# An antibody Fv against a Dactylonectria DUF7053 protein

A loop phenylalanine, lying beside a set of β-strands, was the landmark of this site on the DUF7053 domain-containing protein from Dactylonectria. All structures were generated by modelling, and all effects on binding were predicted from them rather than measured.

Target sequence: MRTQRILSHSTPIPSNLPPAALINSMQSFTPFLSNHKTMTRYSETTPSPEAIADDPFFNPSWDDSIRSFEVTELVTLGPGISKEVTYKVVFQHIPDGMRSRAEAPAGVVIRAEYSVRPRSESMSPTGSESTDSPATAVGEEFELHEDVAVEANSLMIPFIVGSVITAHQTICSGVIDEACKSYFGTGYQ

Starting Fv: VH: EVQLQESGPGLVQPSQSLSITCTVSGFSLQPYDDHWVRQSPGKGLEWLGVIWNSGSTNYNAAFISRLSISKDNSKSQVFFKMNSLQTNDTAIYFCVRSPFFERYFPYWGQGTLVTVSA VL: DVLMTQTPLSLPVSLGDQASISCRSSQTLDPYNVPTQLEWYLQKPGQSPKLLIYKVSNRASGVPDRFSGSGSGTDFTLKISRVEAADLGVYYCFQSTQDPFTFGGGTKLEIK

Computed backbone of the complex, before any changes:
């Protein structure tokens, strides 16, 4: 049977980077490909309307934002053993970020959502209901939050999850760094 | 404001099939998965299966031979079918909705009682 | 299948008491590098289960801070610091870490 495993990760955003600048960079989509450690090449392709319409993960109200890519990844199978795999990735805007679906070999489907949001820890969520002040730091500190659903045969899931976690954490850091370089200029730290 | 309502037959004879329709109201832009859960005096709460966002299904192995879940997104409806009912299938049947990236259940229907009696 | 065992089966209390409910899984619920999917639900008579706690320790929207969840591995606990009449009913733990997803047998919180 097919099952899904959910993964989540949050990366703090530098306080001097406006959330909108990061969202705009994310919505160009290619930062997510270029910051993928094992990806060797990618090219944009024509989206398949049938494959998108059949997946309610994508919102039809934002069909104009959909872009599709063919990507090639170098997968390490063992010491000195590597294989190139080629697969499709589809991207779509959401108001605070973007969504992606990768259809990897062996029936592995990875759906992710990346969003810029206030850091929940700055809201003081320890059961206190007294955080009604608009002057709290909640809206001034942001994170890039990632949710990932790995859909595959249930027997394959344990062998996939670790590499997905590692690849996606590296991607988030790189996407933030790229947005900073674009906003502040080359050489900024 | 998501609301779920089950509509089922109430009384079913042994060896017959059960069909329940879950109608979902309330608007949400978030992707979701739809599950079915039943509650019986003998076995308590049992997870029966899910129809994933993609339309793929995963069923509890105890029911896989006789269970079918489907949906019609254009009508906001989820369909549950179970074949070959016996008296121990008497239970309250719930449709349940989960946000796509979560595995907890914030949205439950009221449940529909199905009695299997000769 | 992961068996979820709740103790006690019945927990008589007086209003204002602290209550503690245990849930033990037959296998660890700490998946490698992913969050533990362990929830608590309250079912009142004639009602559907209502989500209280998700992912071990997170309170659902509208759930008072007198409810807290904790635990890891195979051992999980729900605590109620001051029981109110609205808290009476049957509490269920639930795991969705491994297929098939499974509920505990329930713990009835009732007046002495």
């Amino acid at each position: 049977m097919r099952t899904q495993r959910i993964l989540s990760h949050s990366t703090p955003i530098p306080s001097n980077l406006p959330p909108a600048a990061l969202i705009n960079s994310m919505q160009s989509f290619t930062p997510f490909l270029s910051n993928h450690k094992t990806m060797t090449r990618y090219s944009e392709t024509t989206p398949s309307p049938e494959a998108i319409a059949d997946d309610p993960f994508f919102n039809p109200s934002w069909d104009d934002s959909i872009r599709s890519f063919e990507v090639t990844e170098l997968v390490t199978l063992g010491p000195g053993i590597s294989k190139e795999v080629t697969y499709k990735v589809v991207f779509q805007h959401i108001p605070d970020g973007m969504r992606s679906r990768a259809e990897a070999p062996a029936g592995v489907v990875i759906r992710a959502e990346y969003s810029v949001r206030p850091r929940s820890e700055s809201m003081s969520p320890t059961g206190s209901e007294s955080t009604d002040s608009p002057a709290t730091a909640v809206g001034e500190e942001f994170e890039l939050h990632e949710d990932v659903a790995v859909e595959a045969n249930s027997l394959m899931i344990p062998f996939i999850v670790g590499s997905v976690i590692t690849a996606h954490q590296t991607i988030c850091s790189g996407v933030i760094d790229e947005a900073c370089k674009s906003y502040f200029g080359t050489g900024y730290q | 404001e998501v609301q779920l309502q089950e509509s089922g037959p109430g009384l079913v004879q042994p060896s017959q099939s059960l069909s329940i329709t879950c109608t979902v109201s309330g608007f949400s832009l978030q992707p979701y998965d739809d599950h079915w859960v039943r509650q019986s005096p003998g076995k308590g709460l049992e997870w029966l299966g899910v129809i994933w966002n993609s339309g793929s299904t995963n069923y509890n192995a105890a029911f896989i031979s006789r269970l079918s879940i489907s949906k019609d997104n254009s009508k906001s409806q989820v369909f549950f079918k179970m074949n070959s009912l016996q008296t121990n299938d008497t239970a309250i049947y719930f449709c349940v909705r989960s946000p796509f990236f979560e595995r907890y259940f914030p949205y439950w229907g009221q449940g529909t009682l199905v009695t299997v009696s000769a | 299948d992961v068996l979820m065992t709740q103790t006690p089966l019945s927990l008589p209390v007086s209003l204002g008491d602290q209550a503690s409910i245990s849930c033990r899984s037959s296998q660890t619920l700490d998946p490698y590098n992913v969050p533990t999917q362990l929830e608590w639900y309250l079912q009142k008579p004639g009602q559907s289960p209502k989500l209280l706690i998700y992912k071990v320790s997170n309170r659902a929207s509208g759930v008072p801070d007198r409810f807290s969840g904790s635990g890891s591995g195979t051992d999980f606990t729900l605590k109620i610091s001051r029981v109110e009449a609205a808290d009476l009913g049957v509490y269920y733990c639930f795991q969705s870490t491994q297929d098939p997803f499974t509920f505990g047998g329930g713990t009835k919180l009732e007046i002495k």

H: and L: mark the binder's heavy and light chains, each numbered sequentially; residues without a prefix belong to the target. Initially that phenylalanine, F57, lay against H:P31, H:F100 and H:F101. Each round was made from, and compared with, the best design so far, called the parent sequence.

## The heavy-chain loops around F57 and the first strand

Round 1 introduced H:F100→D in CDR-H3, where the ring had rested against Q4, F57, R111 and A149. The mutation was predicted to be severely damaging. No reliable binding pose emerged, probably because a short, charged aspartate could not replace the ring's broad nonpolar surface.

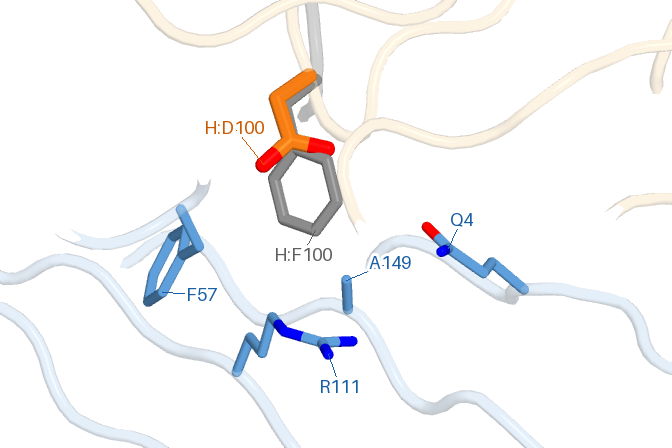
H:F100→D laid onto the parent's pose, with the old side chain gray, the new one orange, and target residues Q4, F57, R111 and A149 blue. These views use one predicted model apiece and draw its polar contacts as dashes; only those that persist from model to model count as bonds in the text.

Round 2 combined H:L29→E, H:W52→F and L:N33→L. The leucine had grazed N59 and R99, the tryptophan had covered T3 and Q4, and the asparagine had leaned on the helix residue I165. The variant was predicted to bind more tightly and became the parent sequence. All three positions kept their partners, although L:V34 lost its packing against L7. Leucine may have suited the nonpolar I165 better than an amide did, but no mutation could be credited individually.

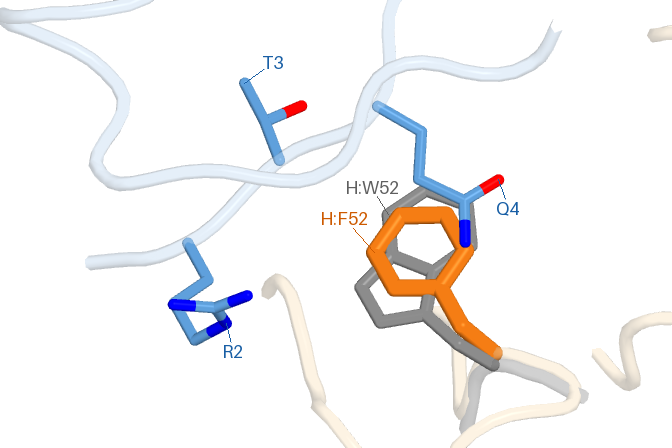
H:W52→F beside target residues R2, T3 and Q4.

Round 3 brought H:F52→N, H:F101→H and L:N58→D. H:F52 had lain against T3 and Q4, and H:F101 against F57 and the strand segments R111–E113 and D147–A149; L:N58 had no consistent partner. Far weaker binding was predicted. The Fv sat differently, with H:N52 hydrogen-bonded to D64 and the S61 backbone, while H:H101 met W62 and P95 and made a backbone hydrogen bond to N59. L:D58 stayed unengaged. Replacing both phenyl rings with polar groups probably undermined the original arrangement.

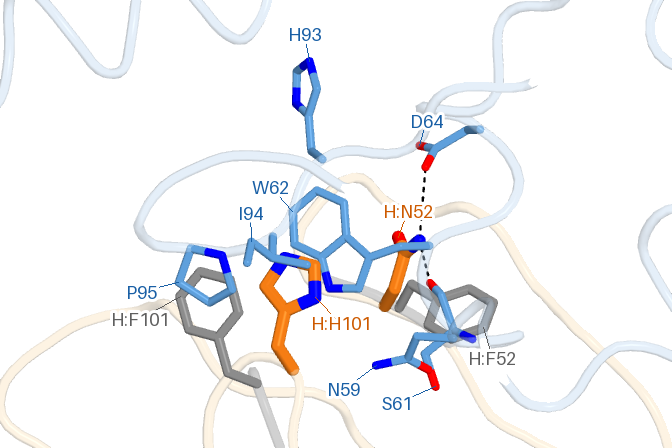
H:F101→H and H:F52→N, with the parent laid onto the new pose, near target residues N59, S61, W62, D64 and P95.

## CDR-H2 near E151, and the CDR-H3 tip

Round 4 tested H:S54→N, at a serine that had hydrogen-bonded to E151. This was predicted to be highly damaging, and the Fv could no longer be placed with confidence. The longer amide may have been unable to reproduce the hydroxyl's geometry against the carboxylate.

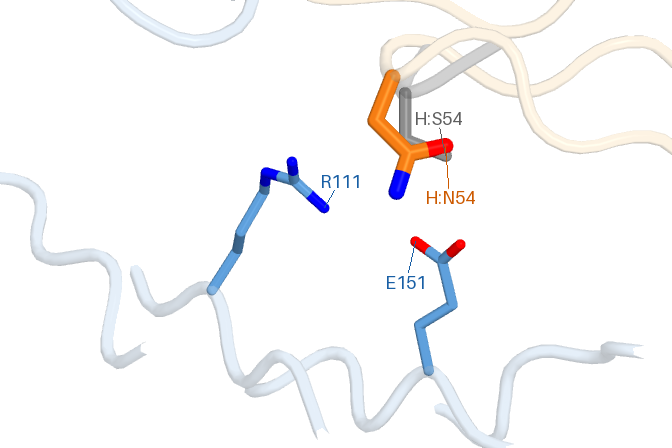
H:S54→N laid onto the parent's pose, beside target residues R111 and E151.

In round 5, the mutations were H:E29→D, H:S56→A and H:F100→L. The glutamate had skimmed N59 and R99, the serine had bonded to E151, and the ring had contacted Q4, F57, R111 and A149. The variant was predicted to bind much more weakly and had no dependable pose. The missing hydroxyl and the missing ring were both plausible causes, but their effects could not be separated.

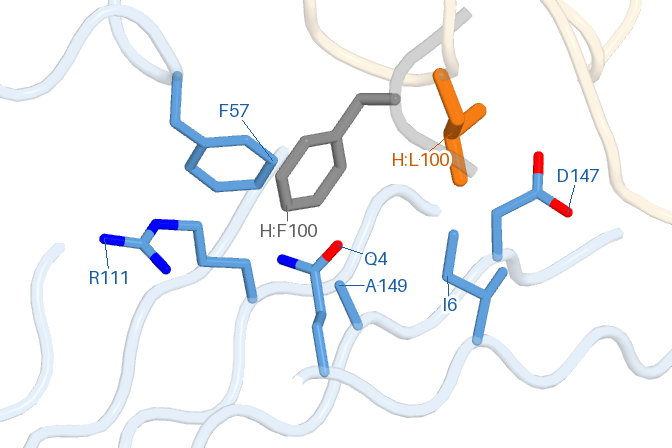
H:F100→L among target residues Q4, I6, F57, R111, D147 and A149.

Round 6 joined H:T57→V, H:N58→T and H:F101→Y. H:T57 had brushed M1 and R2, H:N58 had rested on M1 and hydrogen-bonded to T3, and H:F101 had occupied the strand surface beside F57. The set was predicted to be strongly damaging, leaving the binding mode uncertain. Threonine may have fallen short of T3, or the tyrosine hydroxyl may have crowded a close-fitting site.

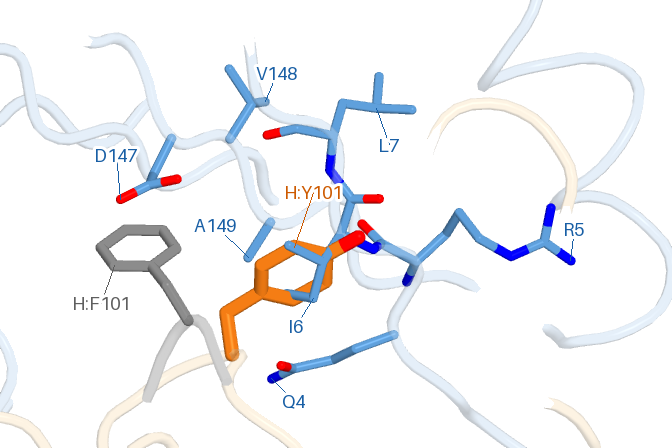
H:F101→Y laid onto the parent's pose, near target residues Q4–L7 and D147–A149.

## Along the target's N-terminal strand

Round 7 made L:V34→A in CDR-L1, where valine had only glancing contact with I6 and L7. The mutation was predicted to be tolerated, without gain, and the parent sequence was kept. Alanine lightly touched R5, I6 and L7, suggesting that valine's extra bulk had contributed little.

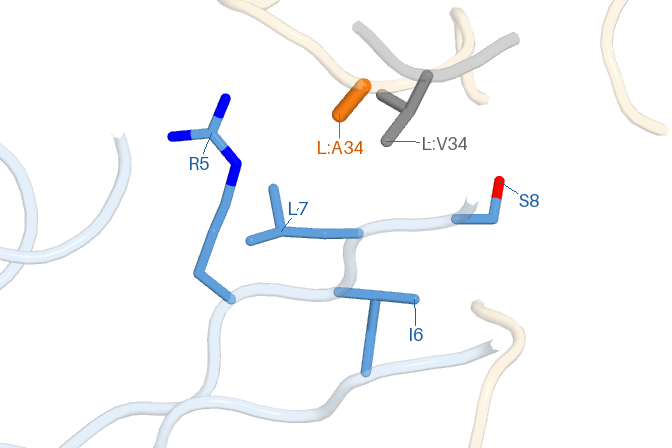
L:V34→A alongside target residues R5, I6, L7 and S8.

H:Y59→H, in round 8, replaced a tyrosine that had just reached M1. Predicted binding was essentially unchanged, so the mutation was not retained. Histidine was equally peripheral, and new packing between H:F101 and I6 brought no evident benefit.

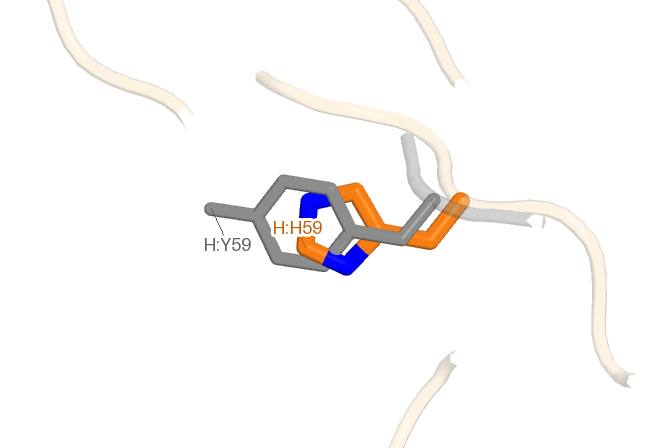
H:Y59→H, with no target residue near enough to be drawn.

Round 9 introduced L:Q37→F, at a CDR-L1 glutamine with no persistent target contact. It was predicted to be advantageous and entered the parent sequence. The new ring settled against I6, and H:N58 gained a hydrogen bond to the R2 backbone. Giving the strand's isoleucine another hydrophobic partner was the likely source of the gain.

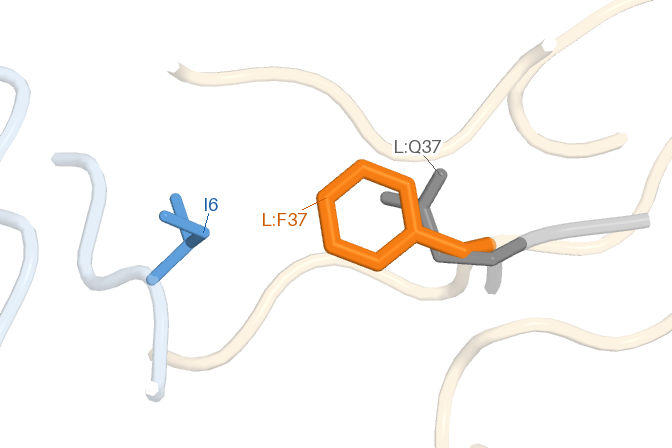
L:Q37→F next to target residue I6.

In round 10, H:S56→N altered a serine that had lain against R2 and bonded to E151. The exchange was predicted to be neutral and was not adopted. Asparagine lost the R2 packing but kept a hydrogen bond to E151, which may have been the more important interaction.

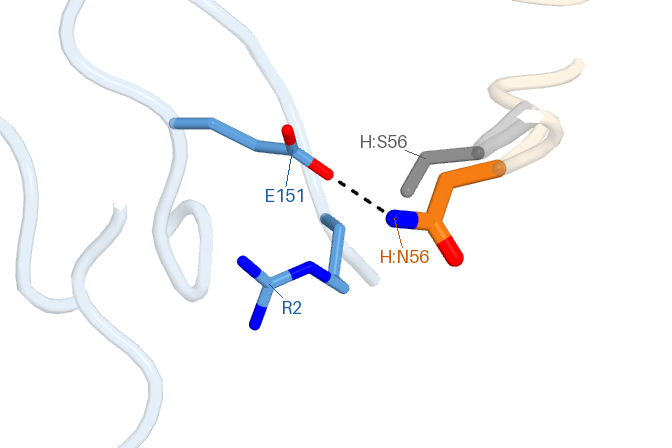
H:S56→N with target residues R2 and E151.

## Aromatic positions in CDR-H3, CDR-L1 and CDR-H2

Round 11 tested H:Y107→L, at a CDR-H3 position lacking stable contact with the target. The variant was predicted to bind about as tightly as the parent sequence, which stayed in place. Leucine likewise found no steady partner. Elsewhere, L:V34 gained packing against R5, while H:N58 lost its R2 backbone bond and H:F100 its Q4 packing; these shifts may have been minor or offsetting.

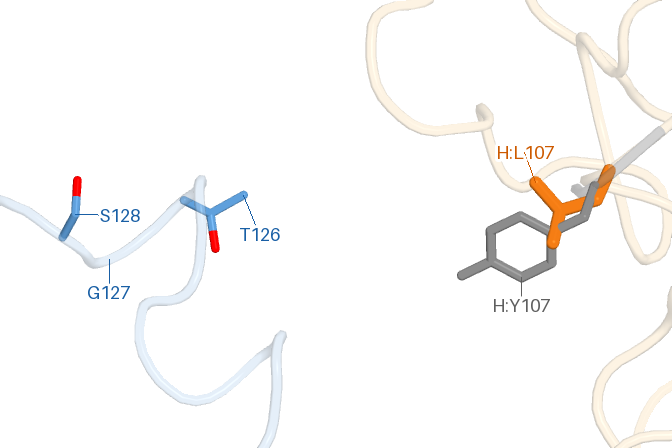
H:Y107→L with target residues T126, G127 and S128.

Round 12 enlarged the ring resting on I6 through L:F37→W. This was predicted to be tolerated but no better, so phenylalanine remained. Tryptophan still covered I6, although the bond from H:N58 to the R2 backbone disappeared. Either aromatic side chain apparently supplied enough surface.

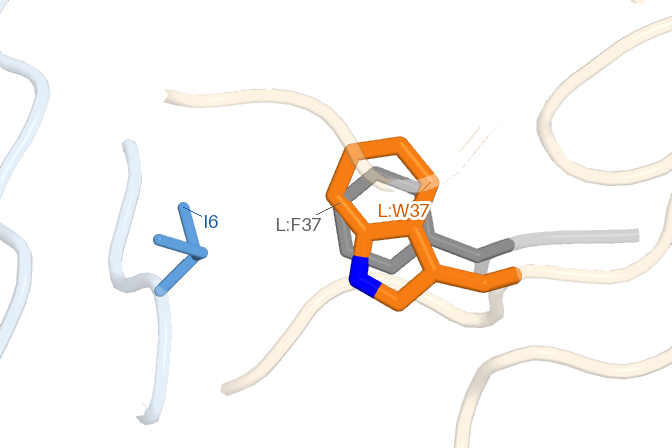
L:F37→W beside target residue I6.

Round 13 applied H:F52→E to the ring lying over T3 and Q4. Predicted binding weakened sharply, and no convincing pose was found. Since tryptophan and phenylalanine had both fitted here, the strand probably favored a flat aromatic face, and nearby E151 may have repelled the carboxylate.

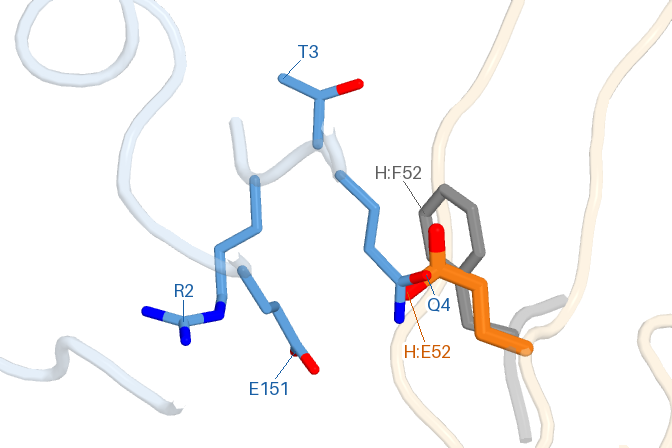
H:F52→E laid onto the parent's pose, near target residues R2, T3, Q4 and E151.

## The F57 loop and the E151 edge

Round 14 combined H:Q30→E, H:N53→W and L:L33→V. The glutamine had grazed R99 and E113, the asparagine had touched P56 and hydrogen-bonded to the F57 backbone, and the leucine had met I165. Together they were predicted to be very damaging. Tryptophan spread over D55, P56, F57 and R111 without that backbone bond, H:E30 had no steady contact, and L:V33 stayed on I165. The bonds from H:S54 to E151 and H:N58 to R2 also vanished, so the added packing may have been a poor trade for lost hydrogen bonds.

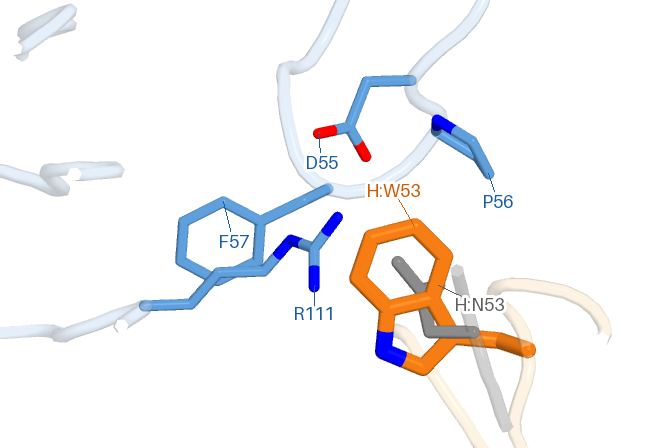
H:N53→W against target residues D55, P56, F57 and R111.

With H:S56→R, round 15 changed the serine contacting R2 and E151. The Fv was predicted to bind far more weakly, and its placement was unresolved. Although arginine can pair with glutamate, it was perhaps too long here, or repelled by R2, whereas the smaller, neutral asparagine had fitted.

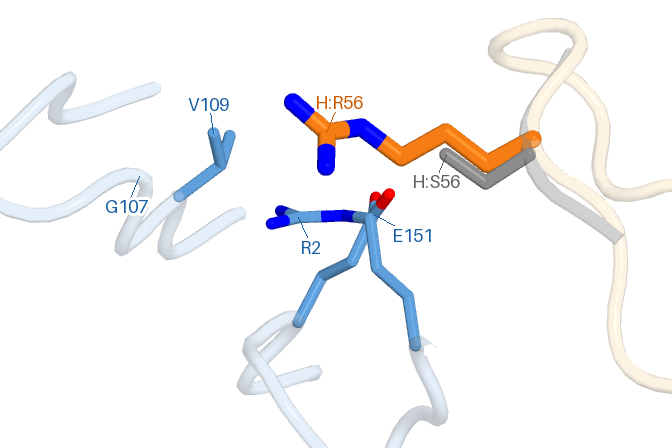
H:S56→R laid onto the parent's pose, among target residues R2, G107, V109 and E151.

Round 16 comprised H:F100→K, L:A60→P and L:S61→G. The ring had packed against Q4, F57, R111 and A149, while neither CDR-L2 residue had a regular partner. The combination was predicted to be heavily damaging. The pose shifted, H:K100 formed a salt bridge with D64, and H:N58 lost its R2 backbone bond. Lysine probably suited the ring's site beside R111 poorly, though the light-chain mutations, still out of steady contact, could have acted indirectly.

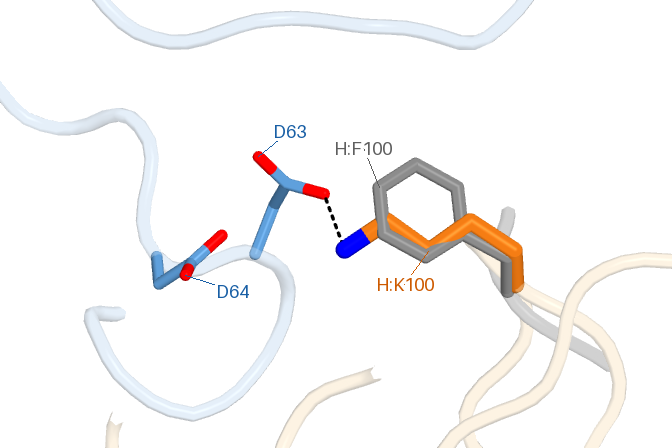
H:F100→K, with the parent laid onto the new pose, near target residues D63 and D64.

## The whole interface

The best design came from round 9 and carried H:L29→E, H:W52→F, L:N33→L and L:Q37→F. It was predicted to bind more tightly than the starting Fv, through a confidently modelled interface.

Final Fv: VH: EVQLQESGPGLVQPSQSLSITCTVSGFSEQPYDDHWVRQSPGKGLEWLGVIFNSGSTNYNAAFISRLSISKDNSKSQVFFKMNSLQTNDTAIYFCVRSPFFERYFPYWGQGTLVTVSA VL: DVLMTQTPLSLPVSLGDQASISCRSSQTLDPYLVPTFLEWYLQKPGQSPKLLIYKVSNRASGVPDRFSGSGSGTDFTLKISRVEAADLGVYYCFQSTQDPFTFGGGTKLEIK

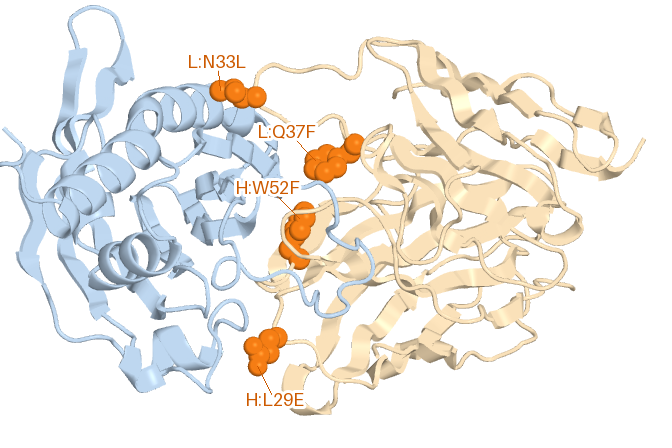
The final complex, with the target pale blue, the binder pale orange, and side chains that differ from the start as orange spheres.

The predictions favored phenylalanines at H:100 and H:101 against F57 and the neighboring strands, an aromatic ring at H:52 over T3 and Q4, and another at L:37 on I6. Around these, they favored compact hydrogen-bonding residues: serine at H:54 and serine or asparagine at H:56 for E151, with asparagines at H:53 for the F57 backbone and H:58 for R2 and T3. Leucine at L:33 appeared to suit I165, although this position, like H:53, H:58 and H:101, was only changed alongside others.

L:34, H:59 and H:107 each tolerated the substitution tried. The predictions argued against charged replacements at H:52 or H:100, asparagine at H:54, arginine at H:56 and, less certainly, a bulky ring at H:53.